The target was a bacterial DUF5615 domain-containing protein.

Target sequence: MTFRFLLDEDLPPKAAEIARGLGLDAVSVHEVSRAGRAISDPEQLRYAAEEGRILVTRNRDDFIRHTVEFYRKGELTAGVLIVTGGLPNDRPEKISRALLRWEEARRERPESFGTHSLDFLGSGVD

Starting minibinder sequence: MTLEEVKKELKKIEEKYKKDPKNSKKYFKQIIKAAIKYYKDNGLDPKEAKDRIRILRHMYNTLGIDIADIIDYVIKIFLN

Folding the sequences together gives this model.
């Protein structure tokens, strides 16, 4: 495995659990020790970068904006994957399989996705 | 179109924009055309190319990000 993932608050923690069963290194923000409060979007992006984990989120517009802002400031990220509407929260297994397909497609090009990178996580889960 | 050629074209668009900032939509359209041509010329998967163009459109149309910042981001992150 080349990539590590952090699933945002907006994604079901079950998707991280299933992804781990598929062999991915994935955790949910719900599973990490936080003082029980919502974490601001920039703080999430910083935490993901500190952990070397790609942030997986539904919050497209905010995280695109935050990534560009971090890029301009020279502040590092570990990259962001934006989950589309074709991967709904009531189907966490679809999210997990999409992560696996995304990782498998990029395993040969690990340097192609890193700090300040943005991509969509699309449907296509079996 | 090579990576160096598209980077040069994007820099030229940026220079024109800085001298004519009220016509930002015109220059954004030129950025999109350059990116599409680069992706086609280099055989990028059409679905991946579509997703990249969608991100750029969101940056400009929805988020109101200045096109000079979009150009800098595209050159450093999206074309590599």
């Amino acid at each position: 495995m080349t990539f590590r993932f952090l699933l945002d608050e907006d994604l079901p923690p079950k998707a991280a659990e299933i992804a781990r069963g598929l062999g991915l290194d994935a955790v949910s923000v719900h599973e990490v020790s936080r003082a029980g409060r919502a974490i601001s979007d920039p703080e999430q992006l910083r935490y993901a970068a500190e952990e070397g984990r790609i942030l997986v989120t539904r919050n497209r517009d905010d995280f695109i904006r935050h990534t560009v802002e971090f890029y301009r400031k020279g502040e590092l990220t570990a990259g962001v994957l934006i989950v589309t509407g074709g991967l709904p929260n009531d189907r966490p297994e679809k999210i997990s399989r999409a992560l696996l397909r995304w990782e498998e497609a990029r395993r040969e090009r690990p340097e192609s996705f890193g700090t300040h990178s943005l991509d969509f996580l699309g449907s296509g889960v079996d | 179109m090579t990576l160096e050629e598209v980077k040069k074209e994007l820099k030229k668009i940026e220079e024109k924009y800085k001298k004519d900032p009220k016509n930002s939509k015109k220059y954004f359209k030129q950025i999109i055309k350059a990116a599409i041509k680069y992706y086609k010329d280099n055989g990028l998967d059409p679905k991946e190319a579509k997703d990249r163009i969608r991100i750029l459109r969101h940056m400009y149309n929805t988020l109101g990000i200045d096109i000079a910042d979009i150009i800098d981001y595209v050159i450093k992150i999206f074309l590599n």

All structures and effects reported here were computed, with each mutant judged by a score for its predicted interface and none by experiment.

The T62I mutant scored about the same as the starting sequence. Thr62, on binder helix 3, only grazed target Asp61, and isoleucine did likewise, so the added hydrophobic bulk apparently found nothing to cover. The starting sequence remained the parent.

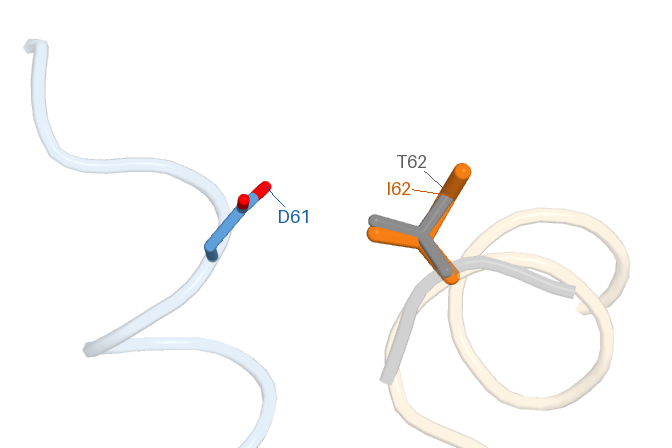
The T62I change beside target Asp61, with the old side chain in gray, the new one in orange and the target in blue. These views use one predicted model apiece and draw its polar contacts as dashes; the text follows the consensus of the predictions, so the two can differ.

E48D had a strongly negative predicted effect. In the parent sequence, Glu48 on helix 3 lay just within reach of target Arg106; with aspartate, the binder could not be placed with confidence. The change kept the charge and removed one methylene group, so reach may have mattered, although such a marginal contact hardly explained so large a loss.

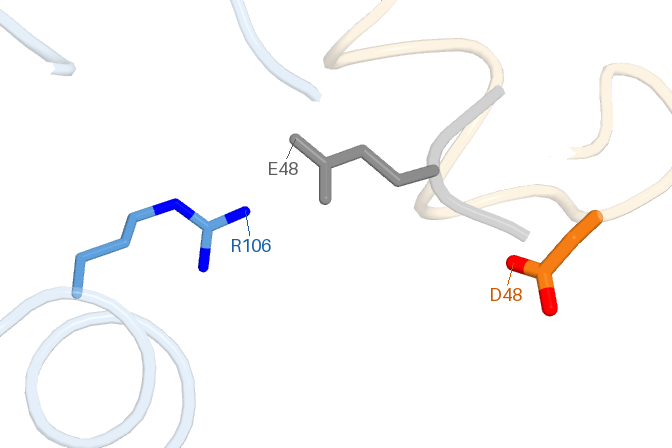
The E48D mutant overlaid on the parent's pose, with target Arg106.

The I55Y mutant was far inferior by the score. Binder Ile55, also on helix 3, rested against Leu118 and Phe120 on a target strand, whereas the mutant gave no reliable complex. A large aromatic ring with a polar tip was probably a poor fit for this hydrophobic site.

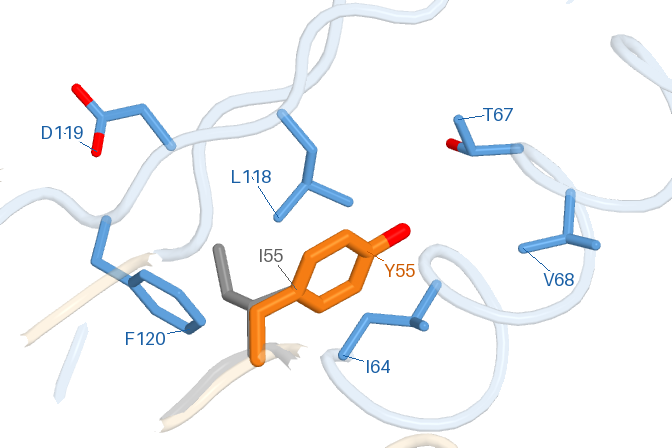
The I55Y change among target Ile64, Thr67, Val68, Leu118, Asp119 and Phe120.

For K76D, on binder helix 4, the predicted effect was large and positive. Lys76 had lain against target Tyr71, and aspartate preserved that contact while adding a hydrogen bond to the same residue. A carboxylate is a good acceptor for a tyrosine hydroxyl, and a short side chain gives up little freedom when held in place, which plausibly accounted for the gain. This mutant became the parent sequence.

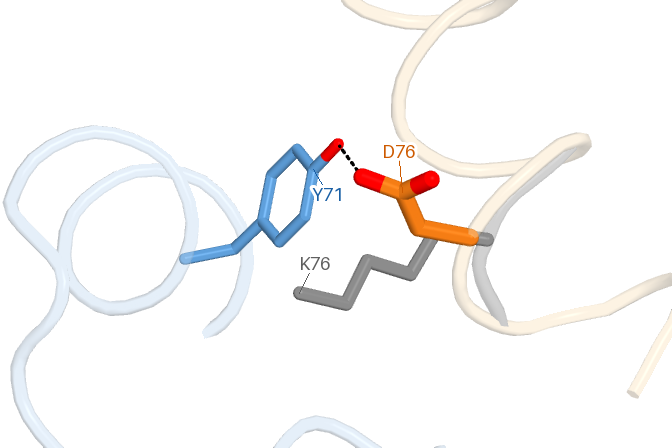
The K76D change next to target Tyr71.

Against the new parent, I55K was markedly inferior by the score. Binder Ile55 now contacted target Leu118, Asp119 and Phe120, but with lysine the binder's placement became uncertain. The nearby aspartate did not appear to compensate for bringing a charge into an otherwise hydrophobic contact.

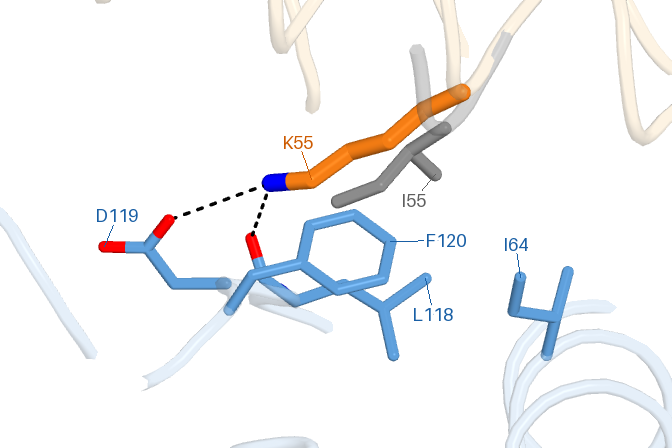
The I55K change with target Ile64, Leu118, Asp119 and Phe120.

I55L had a strongly negative predicted effect as well. Leucine still met target Leu118 and Phe120 but exchanged the contact with Asp119 for one with Ile64. Elsewhere, binder Glu48 lost the salt bridge it made to target Arg109 in the parent sequence. These modest differences did not clearly explain the size of the drop. Since the two residues are isomers, the site seemed sensitive to where the side chain branched.

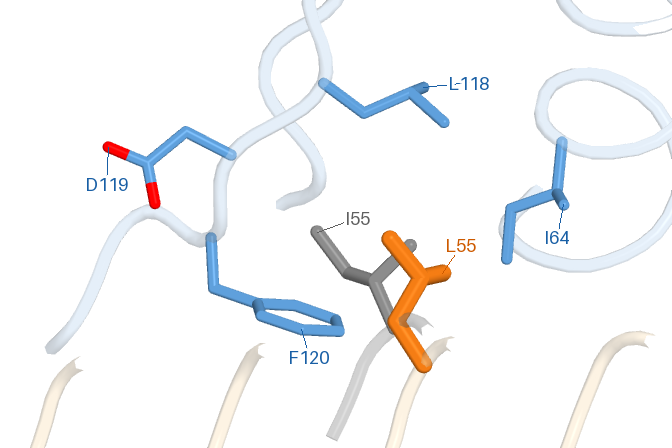
The I55L change with target Ile64, Leu118, Asp119 and Phe120.

The score was essentially unmoved by R54Y, on helix 3. Like the arginine it replaced, Tyr54 leaned on target Phe120, and it also formed a hydrogen bond to target Arg60. However, binder Ile55 lost contact with target Asp119, as did binder Ile77 with target Tyr71. Gains and losses may have cancelled, and Arg54 was retained.

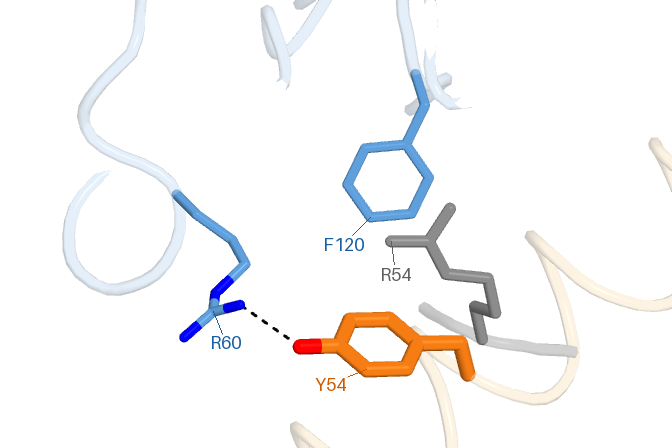
The R54Y change near target Arg60 and Phe120.

I55N proved far inferior to the parent sequence by the score. In place of isoleucine's contacts with target Leu118, Asp119 and Phe120, there was no dependable model of the complex. Asparagine offers little nonpolar surface, and its amide is costly to bury without partners. Together with the tyrosine, lysine and leucine mutants, this suggested that binder position 55 required both hydrophobicity and a particular shape.

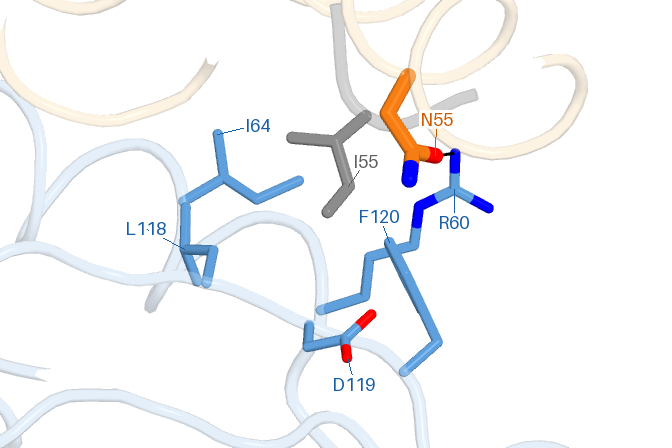
The I55N change among target Arg60, Ile64, Leu118, Asp119 and Phe120.

The predicted effect of E48W was negative. In the parent carrying K76D, binder Glu48 formed salt bridges with target Arg106 and Arg109, whereas tryptophan merely brushed Arg106. Losing the charge pairing was the likely cause. Given the earlier aspartate result, the position appeared to favor an acid with the length of glutamate.

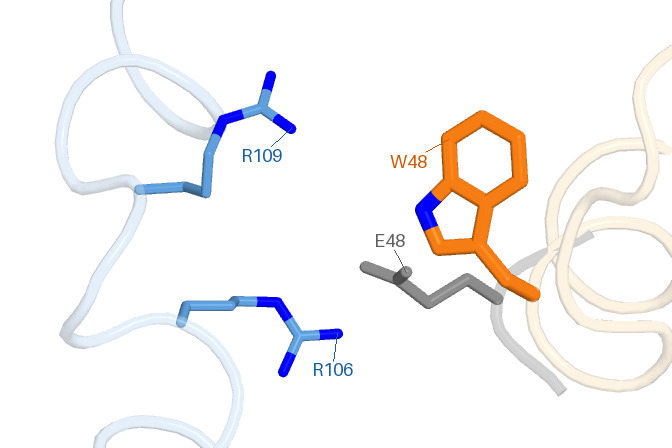
The E48W change facing target Arg106 and Arg109.

K50M was neutral by the score and was not kept. Although binder position 50 lay on helix 3 among interface residues, neither lysine nor methionine made a consistent contact with the target, so there was presumably little to gain or lose.

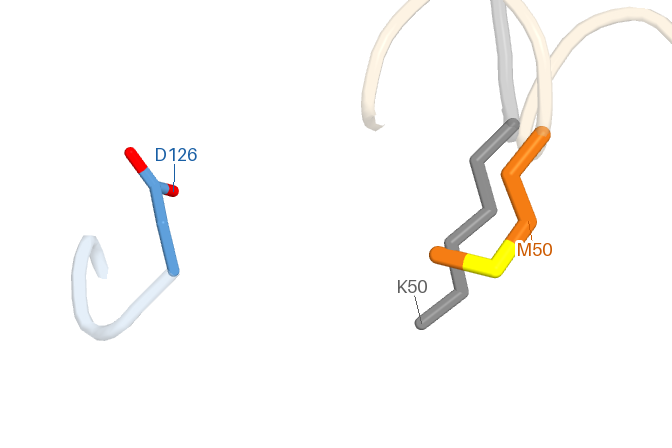
The K50M change, shown with target Asp126.

With M59W, the predicted effect was large and negative. Met59 on binder helix 3 nestled against Ile64 and Val68 on a target helix, and the tryptophan mutant could not be positioned reliably. Methionine is slender and flexible enough to follow an uneven hydrophobic surface, where a rigid indole probably had too little room.

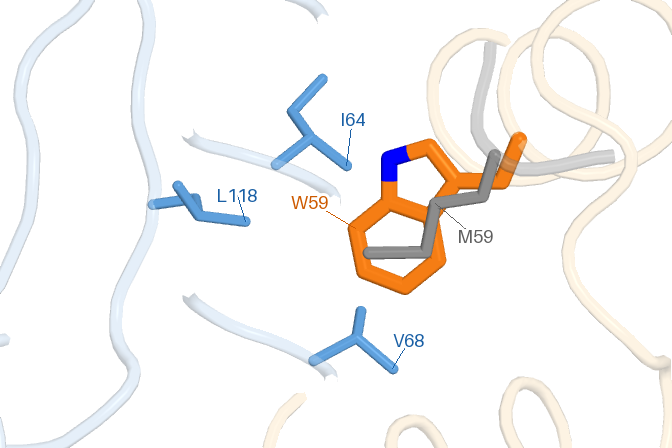
The M59W change with target Ile64, Val68 and Leu118.

The D51K mutant was superior by the score. Asp51 on binder helix 3 had contacted target Phe120 while holding its negative charge close to target Asp119. Lysine kept the Phe120 contact and formed a salt bridge with Asp119. There were apparent costs: binder Lys51 and Arg54 now lay near the like charges of target Arg106 and Arg60, respectively, and binder Glu48 lost its bridge to target Arg109. Turning repulsion into attraction at Asp119 seemed to outweigh them, and D51K joined K76D in the parent sequence.

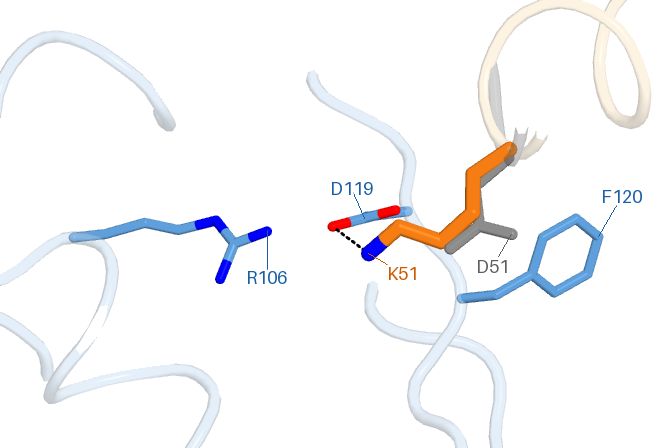
The D51K change with target Arg106, Asp119 and Phe120.

D72P, on helix 4, was inferior to this parent by the score. Both aspartate and proline lay against target Tyr71 and made a backbone hydrogen bond to it, so the contacts did not explain the result. Proline lacks the amide hydrogen used in helical bonding and may have strained the binder's own helix.

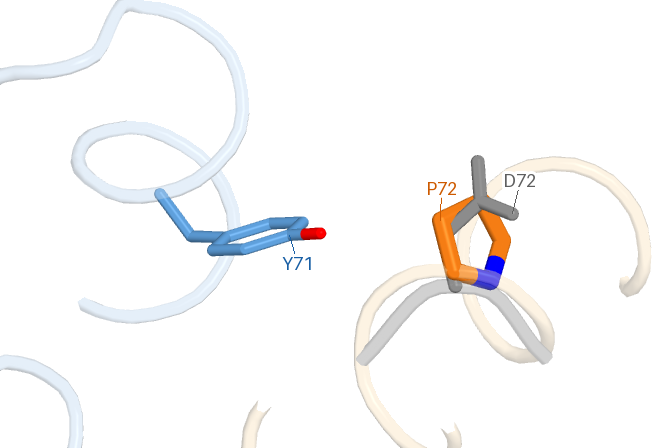
The D72P change beside target Tyr71.

A strongly negative predicted effect followed from L63Y. Leu63, toward the end of binder helix 3, fitted against target Asp61, Ile64 and Arg65, while tyrosine managed only a glancing contact with Arg65. The longer, flat side chain was probably unable to occupy the space that leucine filled.

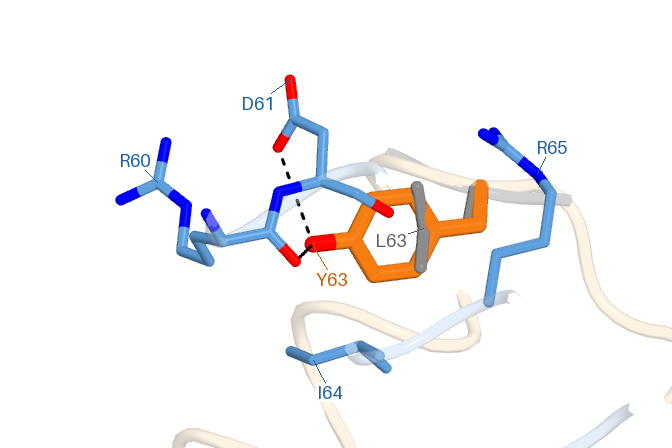
The L63Y change among target Arg60, Asp61, Ile64 and Arg65.

The R54K mutant scored level with the parent sequence. Lysine maintained the contact with target Phe120 and no longer placed a positive charge close to target Arg60, but binder Lys51 lost its close packing against target Asp119. Any relief from repulsion was apparently small or offset, and the change was not carried forward.

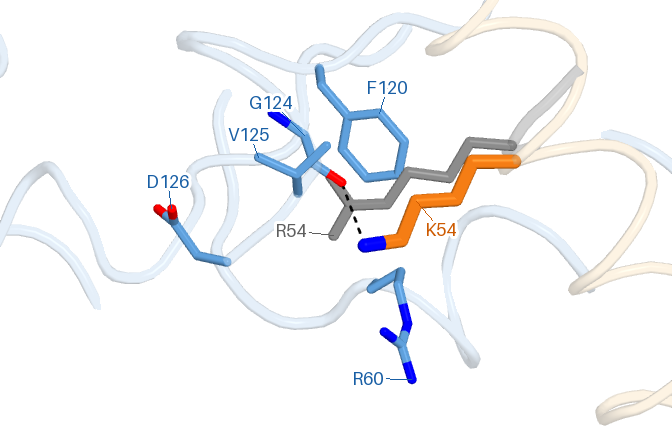
The R54K change with target Arg60, Phe120, Gly124, Val125 and Asp126.

H58I had a positive predicted effect. His58 on binder helix 3 had lain against target Arg60 and formed a hydrogen bond with it. Isoleucine gave up the bond, stayed in contact with Arg60 and also reached target Ile64, which binder Met59 and Leu63 already touched. Extending this hydrophobic cluster was likely worth more than a polar interaction that had to compete with water. The change was added to the parent sequence.

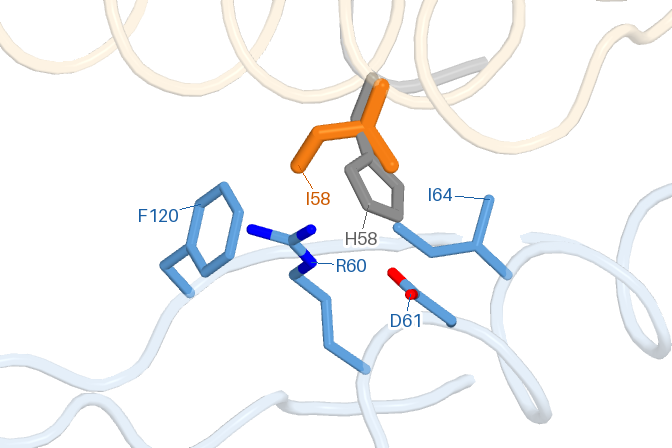
The H58I change with target Arg60, Asp61, Ile64 and Phe120.

R54L made no appreciable difference to the score and was not adopted. Leucine still covered target Phe120 and removed the like charge near target Arg60, while binder Lys51 lost a hydrogen bond to the Phe120 backbone. Arginine, tyrosine, lysine and leucine all contacted Phe120 from binder position 54, which may explain its tolerance.

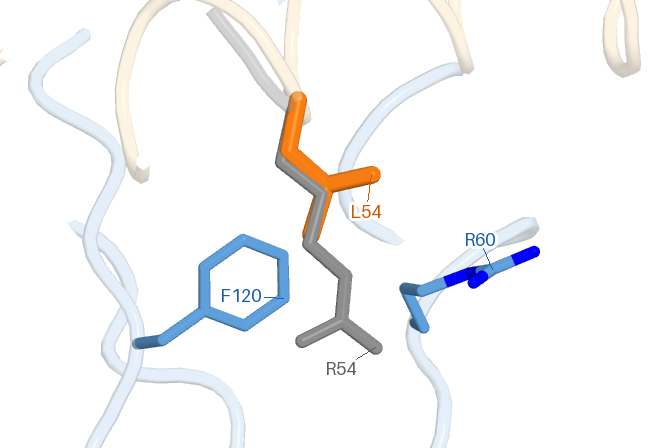
The R54L change near target Arg60 and Phe120.

The predicted effect of K47L was negligible. Lys47 on binder helix 3 only skimmed target Gly124, and leucine settled against target Ser123 instead. A small polar residue at the edge of the site probably offered leucine little useful surface, and the parent sequence stood.

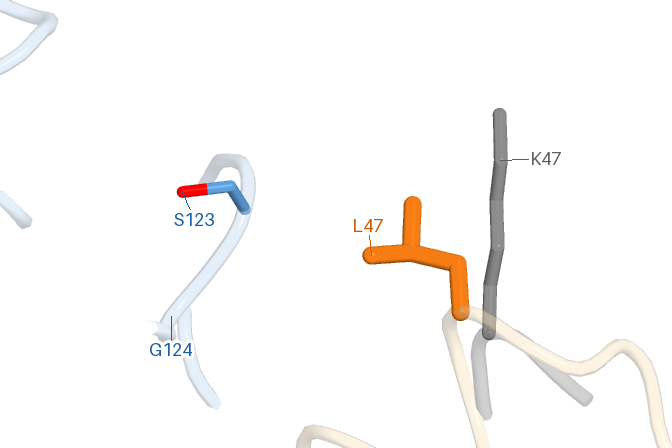
The K47L change beside target Ser123 and Gly124.

The best design overall combined K76D, D51K and H58I. It was far superior to the starting sequence by the score, and its interface was predicted with confidence.

Final sequence: MTLEEVKKELKKIEEKYKKDPKNSKKYFKQIIKAAIKYYKDNGLDPKEAKKRIRILRIMYNTLGIDIADIIDYVIDIFLN

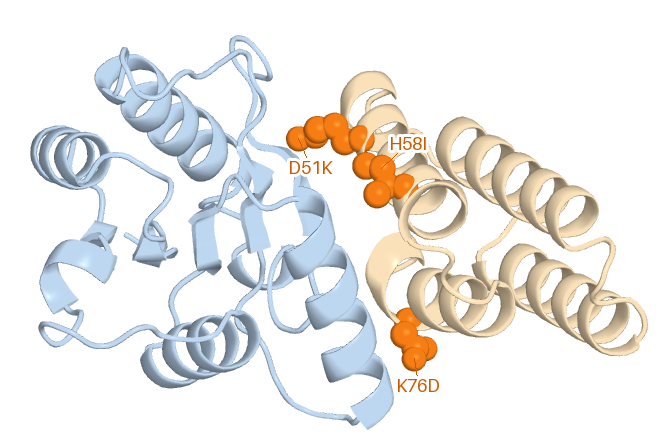
The whole final complex, with the target in pale blue, the binder in pale orange and the side chains changed by D51K, H58I and K76D as orange spheres.

Taken together, the predictions favored a binder with a closely fitted, nonaromatic hydrophobic core on helix 3. Binder Ile55 covered target Leu118 and Phe120, while binder Ile58, Met59 and Leu63 gathered around target Ile64. Around this core they favored complementary polar groups: glutamate at binder position 48 for target Arg106, lysine at 51 for target Asp119, and aspartate at 76 as a hydrogen-bond partner for target Tyr71. The modelled interface also included binder Ile65 against target Val68, binder Asp69 paired with target Arg72, and binder Tyr73 and Ile77 against target Tyr71 and His116, although none of these positions was varied.

The predictions disfavored large aromatic residues at binder positions 55, 59 and 63, and every tested replacement of Ile55, even leucine. They also weighed against shortening or removing the acid at 48, placing an acid at 51 opposite target Asp119, and putting proline at 72 in helix 4. Binder positions 47, 50, 54 and 62 tolerated the changes tried, but added hydrophobicity there brought no predicted benefit.